The starting design was a 67-residue minibinder that lay against 5-formyltetrahydrofolate cyclo-ligase from Deinococcus, meeting a loop-rich surface with its first and third helices.

Target sequence: MLPLPASTAPKPAWRAWARELRAGLPDRSAEVSAHLAAFLRERGARRVLAYRALPGEPDVSALADAFELLTSRARFRPTPHLTLHPWHTATEVSRFGALQPPADAPRVGLEMVDAVLLPALAFDRRGVRLGYGGGFYDRLLPGFTGLTVGVVGEALVVDKLPSEAHDLRVAFLATETGVRRVQP

Starting binder sequence: RTLTDRELDDLLQRIFASAIHAGIPDDPDAVRERSRAIVRRELTGVVSEAEQERAFQEFMRLMEELR

Predicted structure:
Amino acid sequence: MLPLPASTAPKPAWRAWARELRAGLPDRSAEVSAHLAAFLRERGARRVLAYRALPGEPDVSALADAFELLTSRARFRPTPHLTLHPWHTATEVSRFGALQPPADAPRVGLEMVDAVLLPALAFDRRGVRLGYGGGFYDRLLPGFTGLTVGVVGEALVVDKLPSEAHDLRVAFLATETGVRRVQP
Amino acid sequence: RTLTDRELDDLLQRIFASAIHAGIPDDPDAVRERSRAIVRRELTGVVSEAEQERAFQEFMRLMEELR
């Protein structure tokens, strides 16, 4: 097991650690998806913003069998933001290698969404997200009142990550061991 | 000629994806160097050097907004 960065280490050191650890982890997508499905069903969620998994992220596409999934496309102009689209419109191979909706795909407003599933390199036990550095979810989620669920392998849940005052926190963490509410 | 909005969006996505894979969004000098290299590689022979510089500066402005 890789040693953790020092508790005071900056985000780049944590990202390097997380990338290396993630590359060696087994694929637990089936367990993660099963836990997510049970959780979302219990909460009555119907319309769920999910992500198209990059290599090393849990693949949650099986949720499309039971939920109305949405996906997103990163936009850069006029300012960086995400647009939301029906899951099935993700037919275009992105430069990341994952599928994404075409630029002109039908849009869905965030107000229609019951739950958002957030990928990350890591989360901490309070729900702080260590992302890839783009800040897109930090721009999307202010004002969102539905369920926020960080999705990651259990080994990538740490006690405390560096955070800024503006960083959003998810309310729940989903791993192969289950879904749990974050600590205060 | 000038890049279309779609061509510019595609280029910005490529530069951003490259930076994420390299883990360098937190290092402004590394982002700058990588972005400039990608712009040169992708746009030489497609648009003028002036248009290449415009696309590069657009990306750098957007990266600053993402901080």

On binder helix 1, L12, Q13 and F16 gathered around the target's F76, while A17 and H21 rested on its F96. Helix 3 brought L62 and L66 against the target's P80. Binder D5 and D26 formed salt bridges with target R77 and R15, respectively. Below, residues numbered above 67 are the target's, and the rest are the binder's unless stated otherwise.

All structures and binding effects described here, however plausible, were computed rather than measured. Each round altered the best design so far, called the reference, and was judged against it.

Round 1 combined L12→R and L62→M. Both leucines had touched F76, with L12 also against R77 and L62 against P80. The pair was predicted to weaken binding greatly. The variant could not be placed reliably, but an arginine beside R77 may have replaced nonpolar packing with charge repulsion.

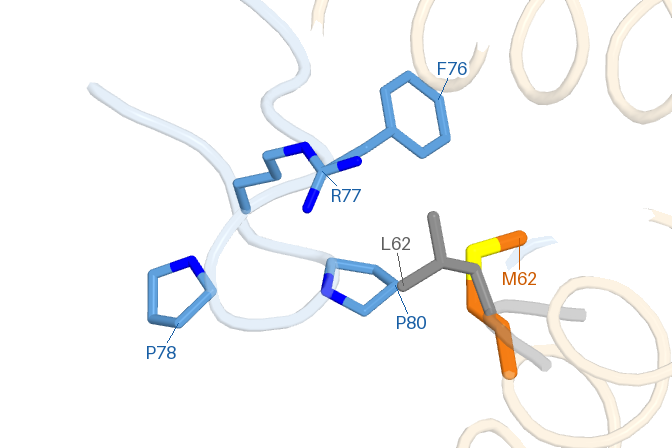
L62→M is shown near target F76 and P80, with the old side chain gray, the new one orange and target residues blue. Dashes in these pictures mark polar contacts in a single prediction; some don't hold up in repeat predictions, and the text doesn't count them.

Round 2 tried Q13→Y and D26→E. Q13 had lain against F76, R95 and F96 and hydrogen-bonded to Q100, while D26 had met target P12 and R15. Predicted affinity decreased, and no dependable pose emerged. Either longer side chain might have disturbed a closely fitted polar contact.

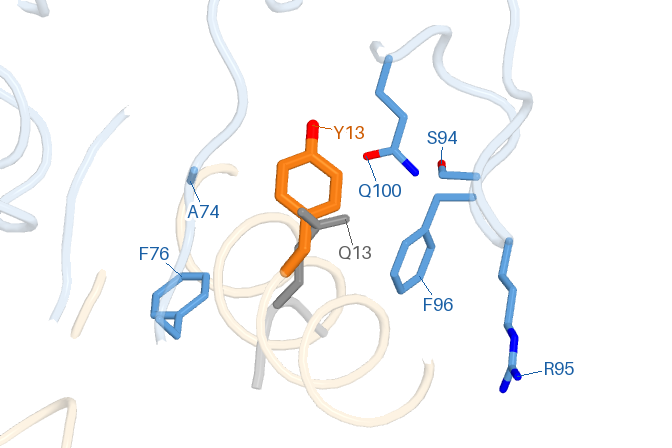
Q13→Y is shown among target F76, R95, F96 and Q100.

In round 3, D26→E, at the salt bridge to target R15, came with L66→F, where leucine had contacted P80, G134, F136 and R139. This variant was predicted to bind far worse. Its placement was too uncertain for contacts to explain why.

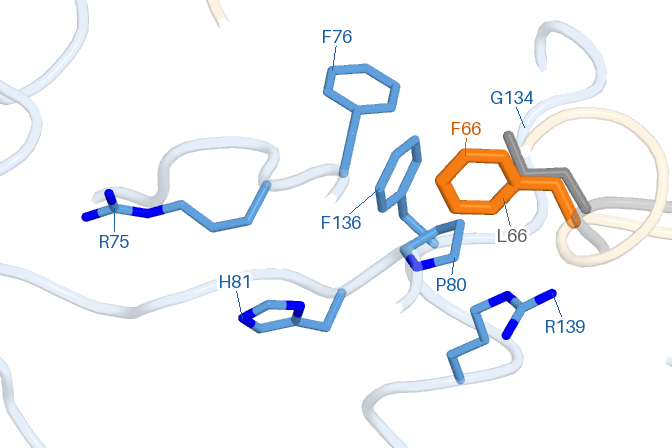
L66→F, with the variant overlaid on the reference pose, is shown near target P80, F136 and R139.

Round 4 introduced H21→L and P25→L. The histidine had rested on F96, and the loop proline had only grazed Y132. The substitutions were predicted to strengthen binding and entered the reference. L21 kept the F96 contact and L25 reached G133, so added nonpolar packing may have helped, though their contributions could not be separated.

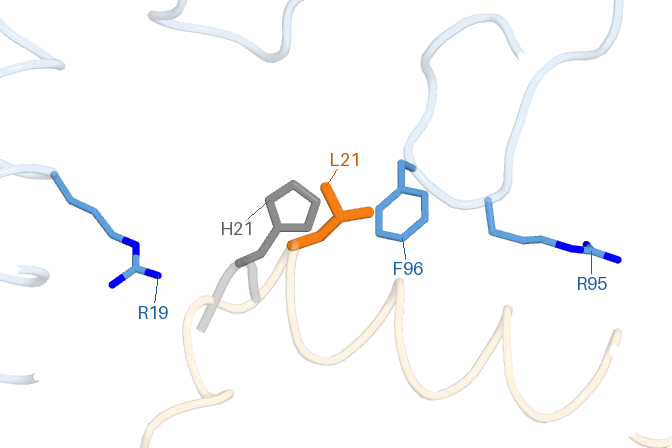
H21→L is shown beside target R95 and F96.

Round 5 tested L21→F alone, replacing the leucine on F96. Predicted affinity hardly changed, and leucine stayed. The phenylalanine made no lasting target contact, which suggested that this position contributed little.

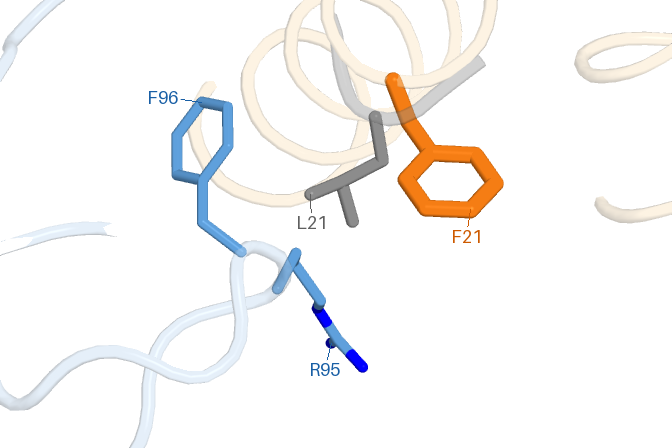
L21→F is shown with target R95 and F96.

Round 6 paired L62→R with L66→F. Both leucines had touched P80, with L62 also on F76 and L66 on G134 and F136. Predicted affinity decreased sharply, leaving no trustworthy pose. Charge in a nonpolar contact, crowding by the larger ring, or both could have been responsible.

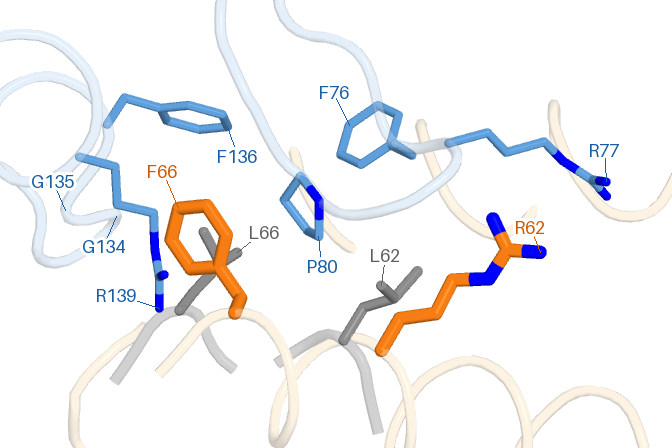
L62→R and L66→F are shown near target F76, P80 and F136.

Round 7 made the single substitution L62→I at the contact with F76 and P80. The variant was predicted to bind better and became the reference. Isoleucine kept both partners, while R6 reached A103 and R61 gained a hydrogen bond to the P78 backbone, despite approaching the like-charged R77. Branching nearer the backbone may have seated helix 3 more favorably.

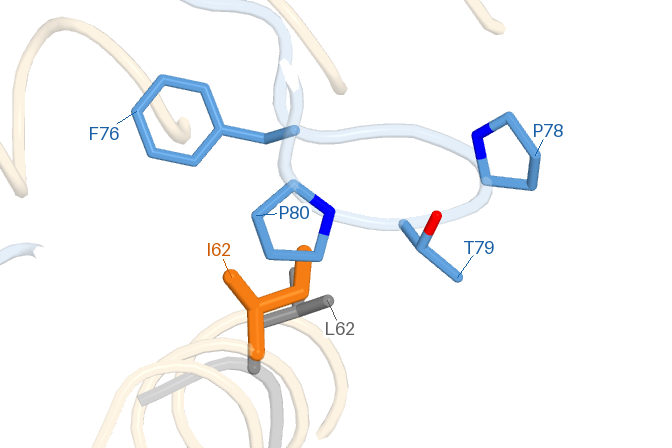
L62→I is shown with target F76, P78 and P80.

In round 8, D26→M replaced the aspartate that touched target P12 and paired with target R15. This alone was predicted to weaken binding severely. Methionine lay against G133 instead, and F16 lost contact with G134. Loss of the salt bridge was the likeliest cause.

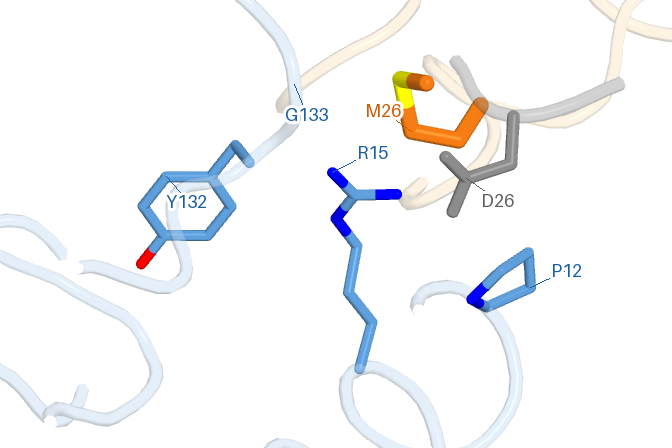
D26→M is shown with target P12, R15 and G133.

Round 9 tried F16→I, where the ring had contacted F76, G134 and F136. Predicted affinity decreased. Isoleucine retained only F76, and D9 lost its hydrogen bonds to the target backbone. The smaller side chain apparently could not span the aromatic patch.

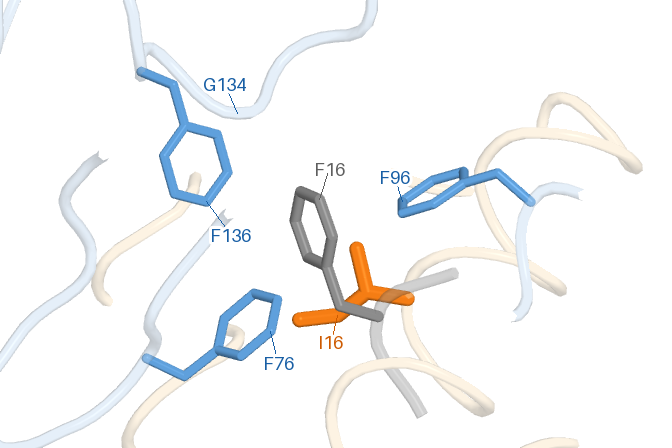
F16→I is shown among target F76, F96 and F136.

Round 10 joined D26→N, at target P12 and R15, with L66→K, at P80, G134, F136 and R139. The result was predicted to bind much worse. N26 kept only target P12, and K66 exchanged the leucine's packing for a hydrogen bond to the G133 backbone. That bond probably could not repay the lost ion pair and nonpolar contact.

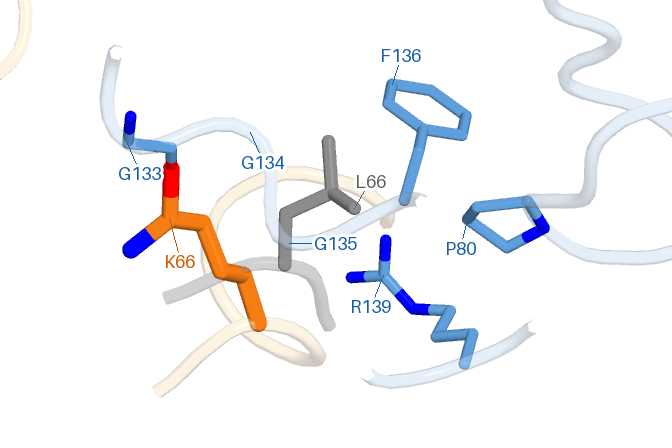
L66→K is shown near target P80, G133, F136 and R139.

Round 11 made R14→L, replacing an arginine that only brushed R95. Predicted affinity increased, and the substitution was carried forward. Leucine settled against R95, while D10 formed a salt bridge with R95 and D9 traded its backbone hydrogen bonds for a salt bridge with R77. Removing a positive charge plausibly suited this arginine-rich surface.

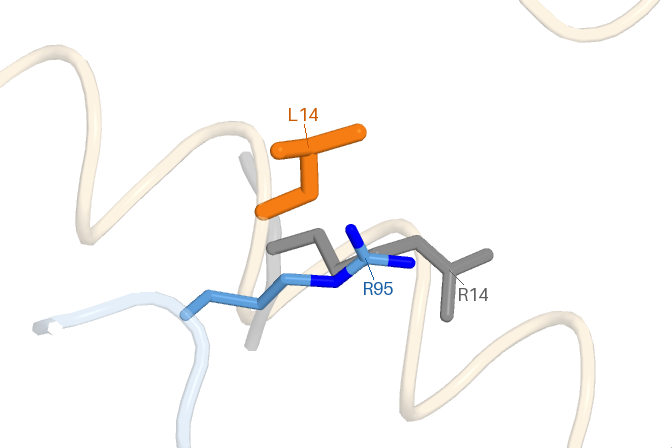
R14→L is shown beside target R95.

Round 12 combined I62→V and E65→Y. I62 had rested on F76, and E65 had touched T79 and P80 and made a backbone hydrogen bond with R139. The variant was predicted to bind about as well and was not kept. Valine only skimmed F76 and P80, whereas tyrosine lay against T79, P80 and R139, so a loss and a gain may have cancelled.

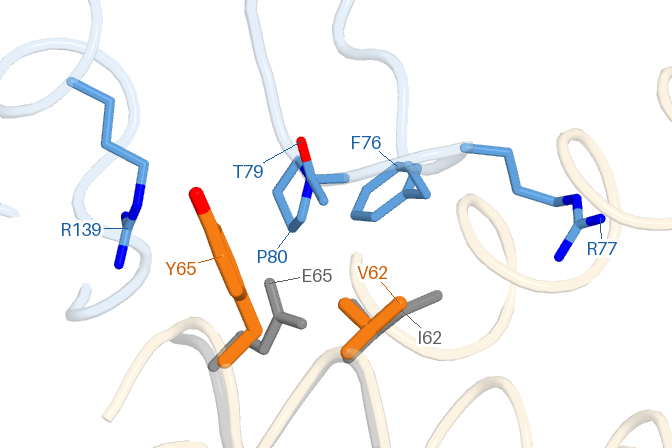
I62→V and E65→Y are shown with target F76, T79, P80 and R139.

Round 13 brought D9→E and F16→Y. D9 had paired with R77, and F16 had contacted F76, F96, G134 and F136. Together they were predicted to strengthen binding, giving a new reference. E9 lay along F76 and R77 and hydrogen-bonded to their backbone, Y16 kept the aromatic partners, and E58 gained a salt bridge to R77. Glutamate's reach may have helped, but neither substitution was tested alone.

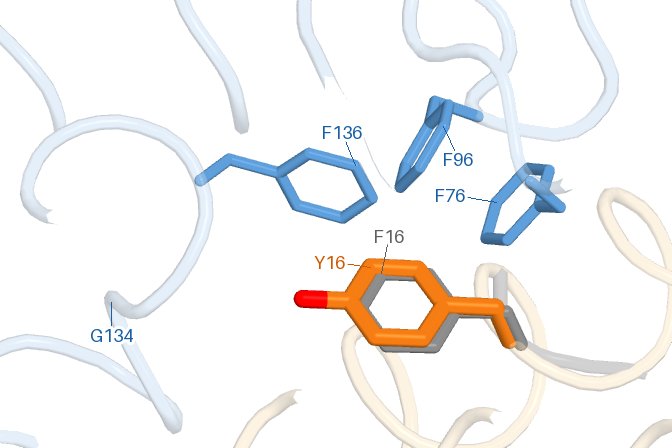
F16→Y is shown among target F76, F96 and F136.

Round 14 tried D10→I and E65→D. D10 had made only glancing contact with R95, while E65 had touched T79 and P80 and paired with R139. Predicted affinity decreased greatly. I10 remained marginal, and D65 kept P80 and R139 but lost T79. Q13 and L21 also left F96, hinting at a wider shift, although the local changes did not readily explain so large an effect.

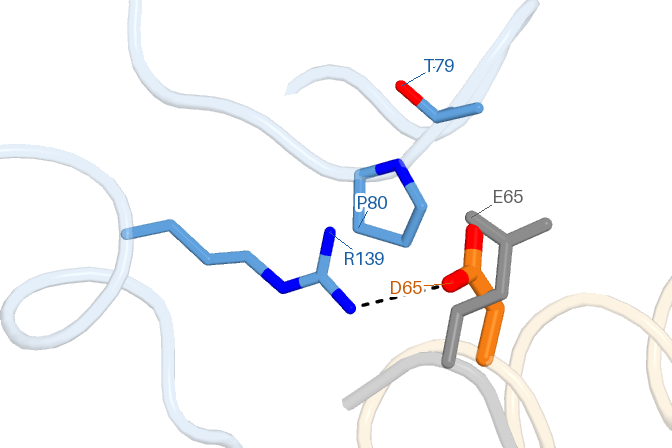
E65→D is shown with target T79, P80 and R139.

In round 15, E9→Q altered the glutamate bonded to the F76 and R77 backbone, and Y16→F the ring among F76, F96 and F136. The variant was predicted to bind far worse. Q9 lost the hydrogen bond to R77, while F16 kept the aromatic contacts. A neutral amide may have suited this site less than a carboxylate, though the missing tyrosine hydroxyl could also have mattered.

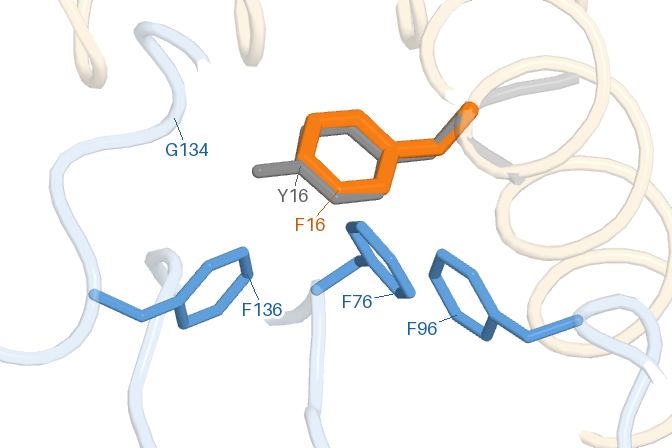
Y16→F is shown with target F76, F96, G134 and F136.

Round 16 tested L12→F, where leucine had lain against F76 and R77. Predicted affinity was essentially unchanged, and the reference stood. Phenylalanine kept the same partners, suggesting room for a larger nonpolar group but no reward for it.

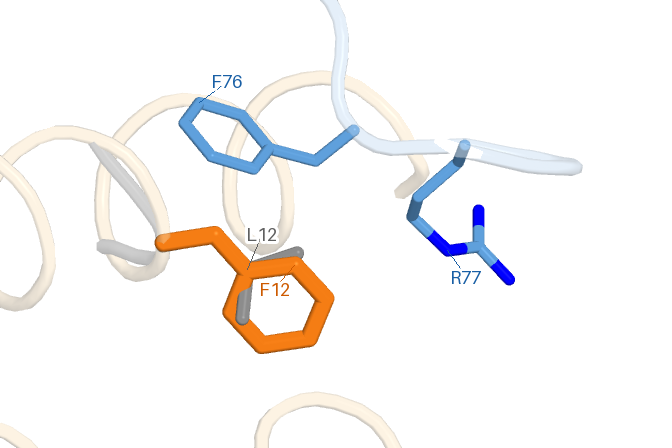
L12→F is shown beside target F76 and R77.

Round 17 paired E58→W with R61→F. E58 had formed a salt bridge with R77, and R61, close to that same arginine, had hydrogen-bonded to the P78 backbone. The substitutions were predicted to weaken binding. Tryptophan still touched R77, but phenylalanine found no stable partner. The lost polar bonds seemingly outweighed any relief of repulsion.

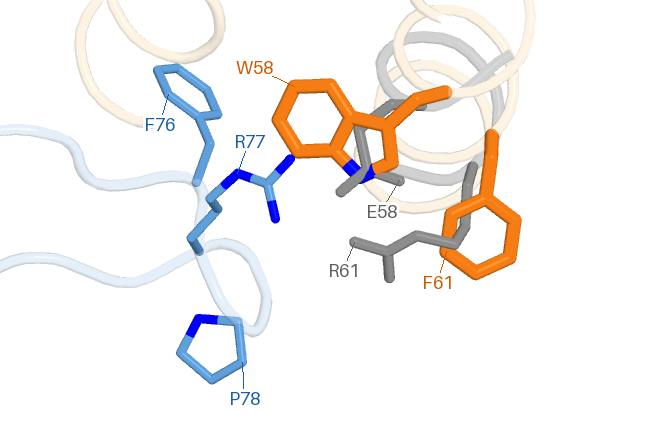
E58→W and R61→F are shown near target R77 and P78.

Round 18 combined D5→E, at a salt bridge to R77, with L21→T, at the F96 contact. The variant was predicted to bind about equally well and was set aside. E5 preserved the salt bridge while T21 fell out of steady contact, again suggesting a minor role for position 21.

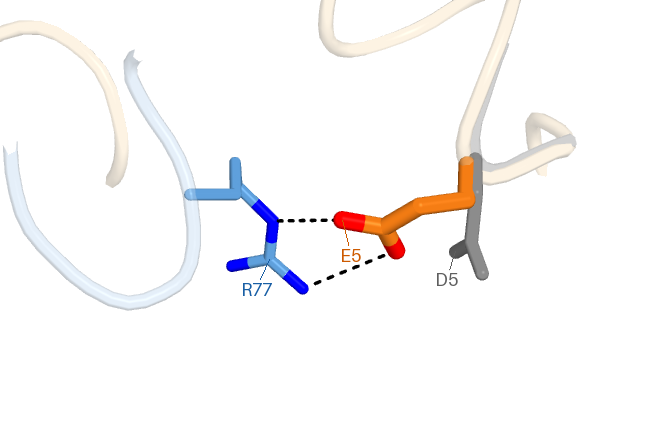
D5→E is shown beside target R77.

The best design overall was the reference from round 13, carrying D9→E, R14→L, F16→Y, H21→L, P25→L and L62→I. It had a confidently modelled interface and was predicted to bind far better than the start.

Final binder sequence: RTLTDRELEDLLQLIYASAILAGILDDPDAVRERSRAIVRRELTGVVSEAEQERAFQEFMRIMEELR

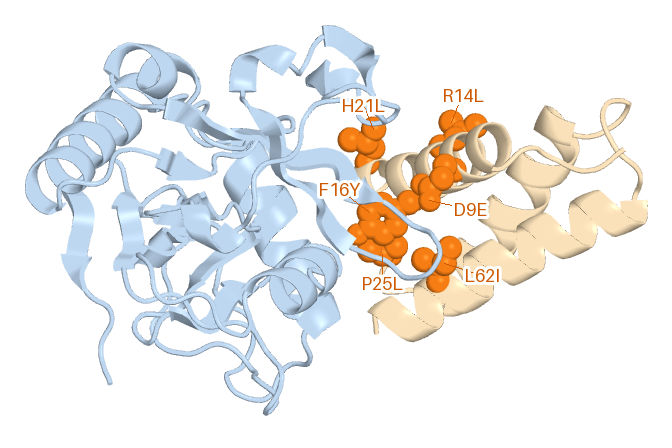
The whole final complex is shown with the target pale blue, the binder pale orange and the side chains that differ from the start as orange spheres.

Against this target, the predictions favored a largely nonpolar core over F76, P80, F96 and F136: an aromatic ring at binder position 16, leucine or phenylalanine at 12, isoleucine at 62 and leucine at 66, with Q13 bonding to Q100. Around it they favored acidic side chains facing the target's arginines, most clearly D26 at target R15 and, on the evidence of paired substitutions, glutamates at 9 and 58 near R77 and at 65 near R139. Leucine was preferred to arginine at 14, beside R95, whereas position 21 was tolerant. They disfavored removing the charge at 26 or the ring at 16. Variants with a positive charge at 12, 62 or 66, or a bulky ring at 13 or 66, were also disfavored, although each carried a second substitution.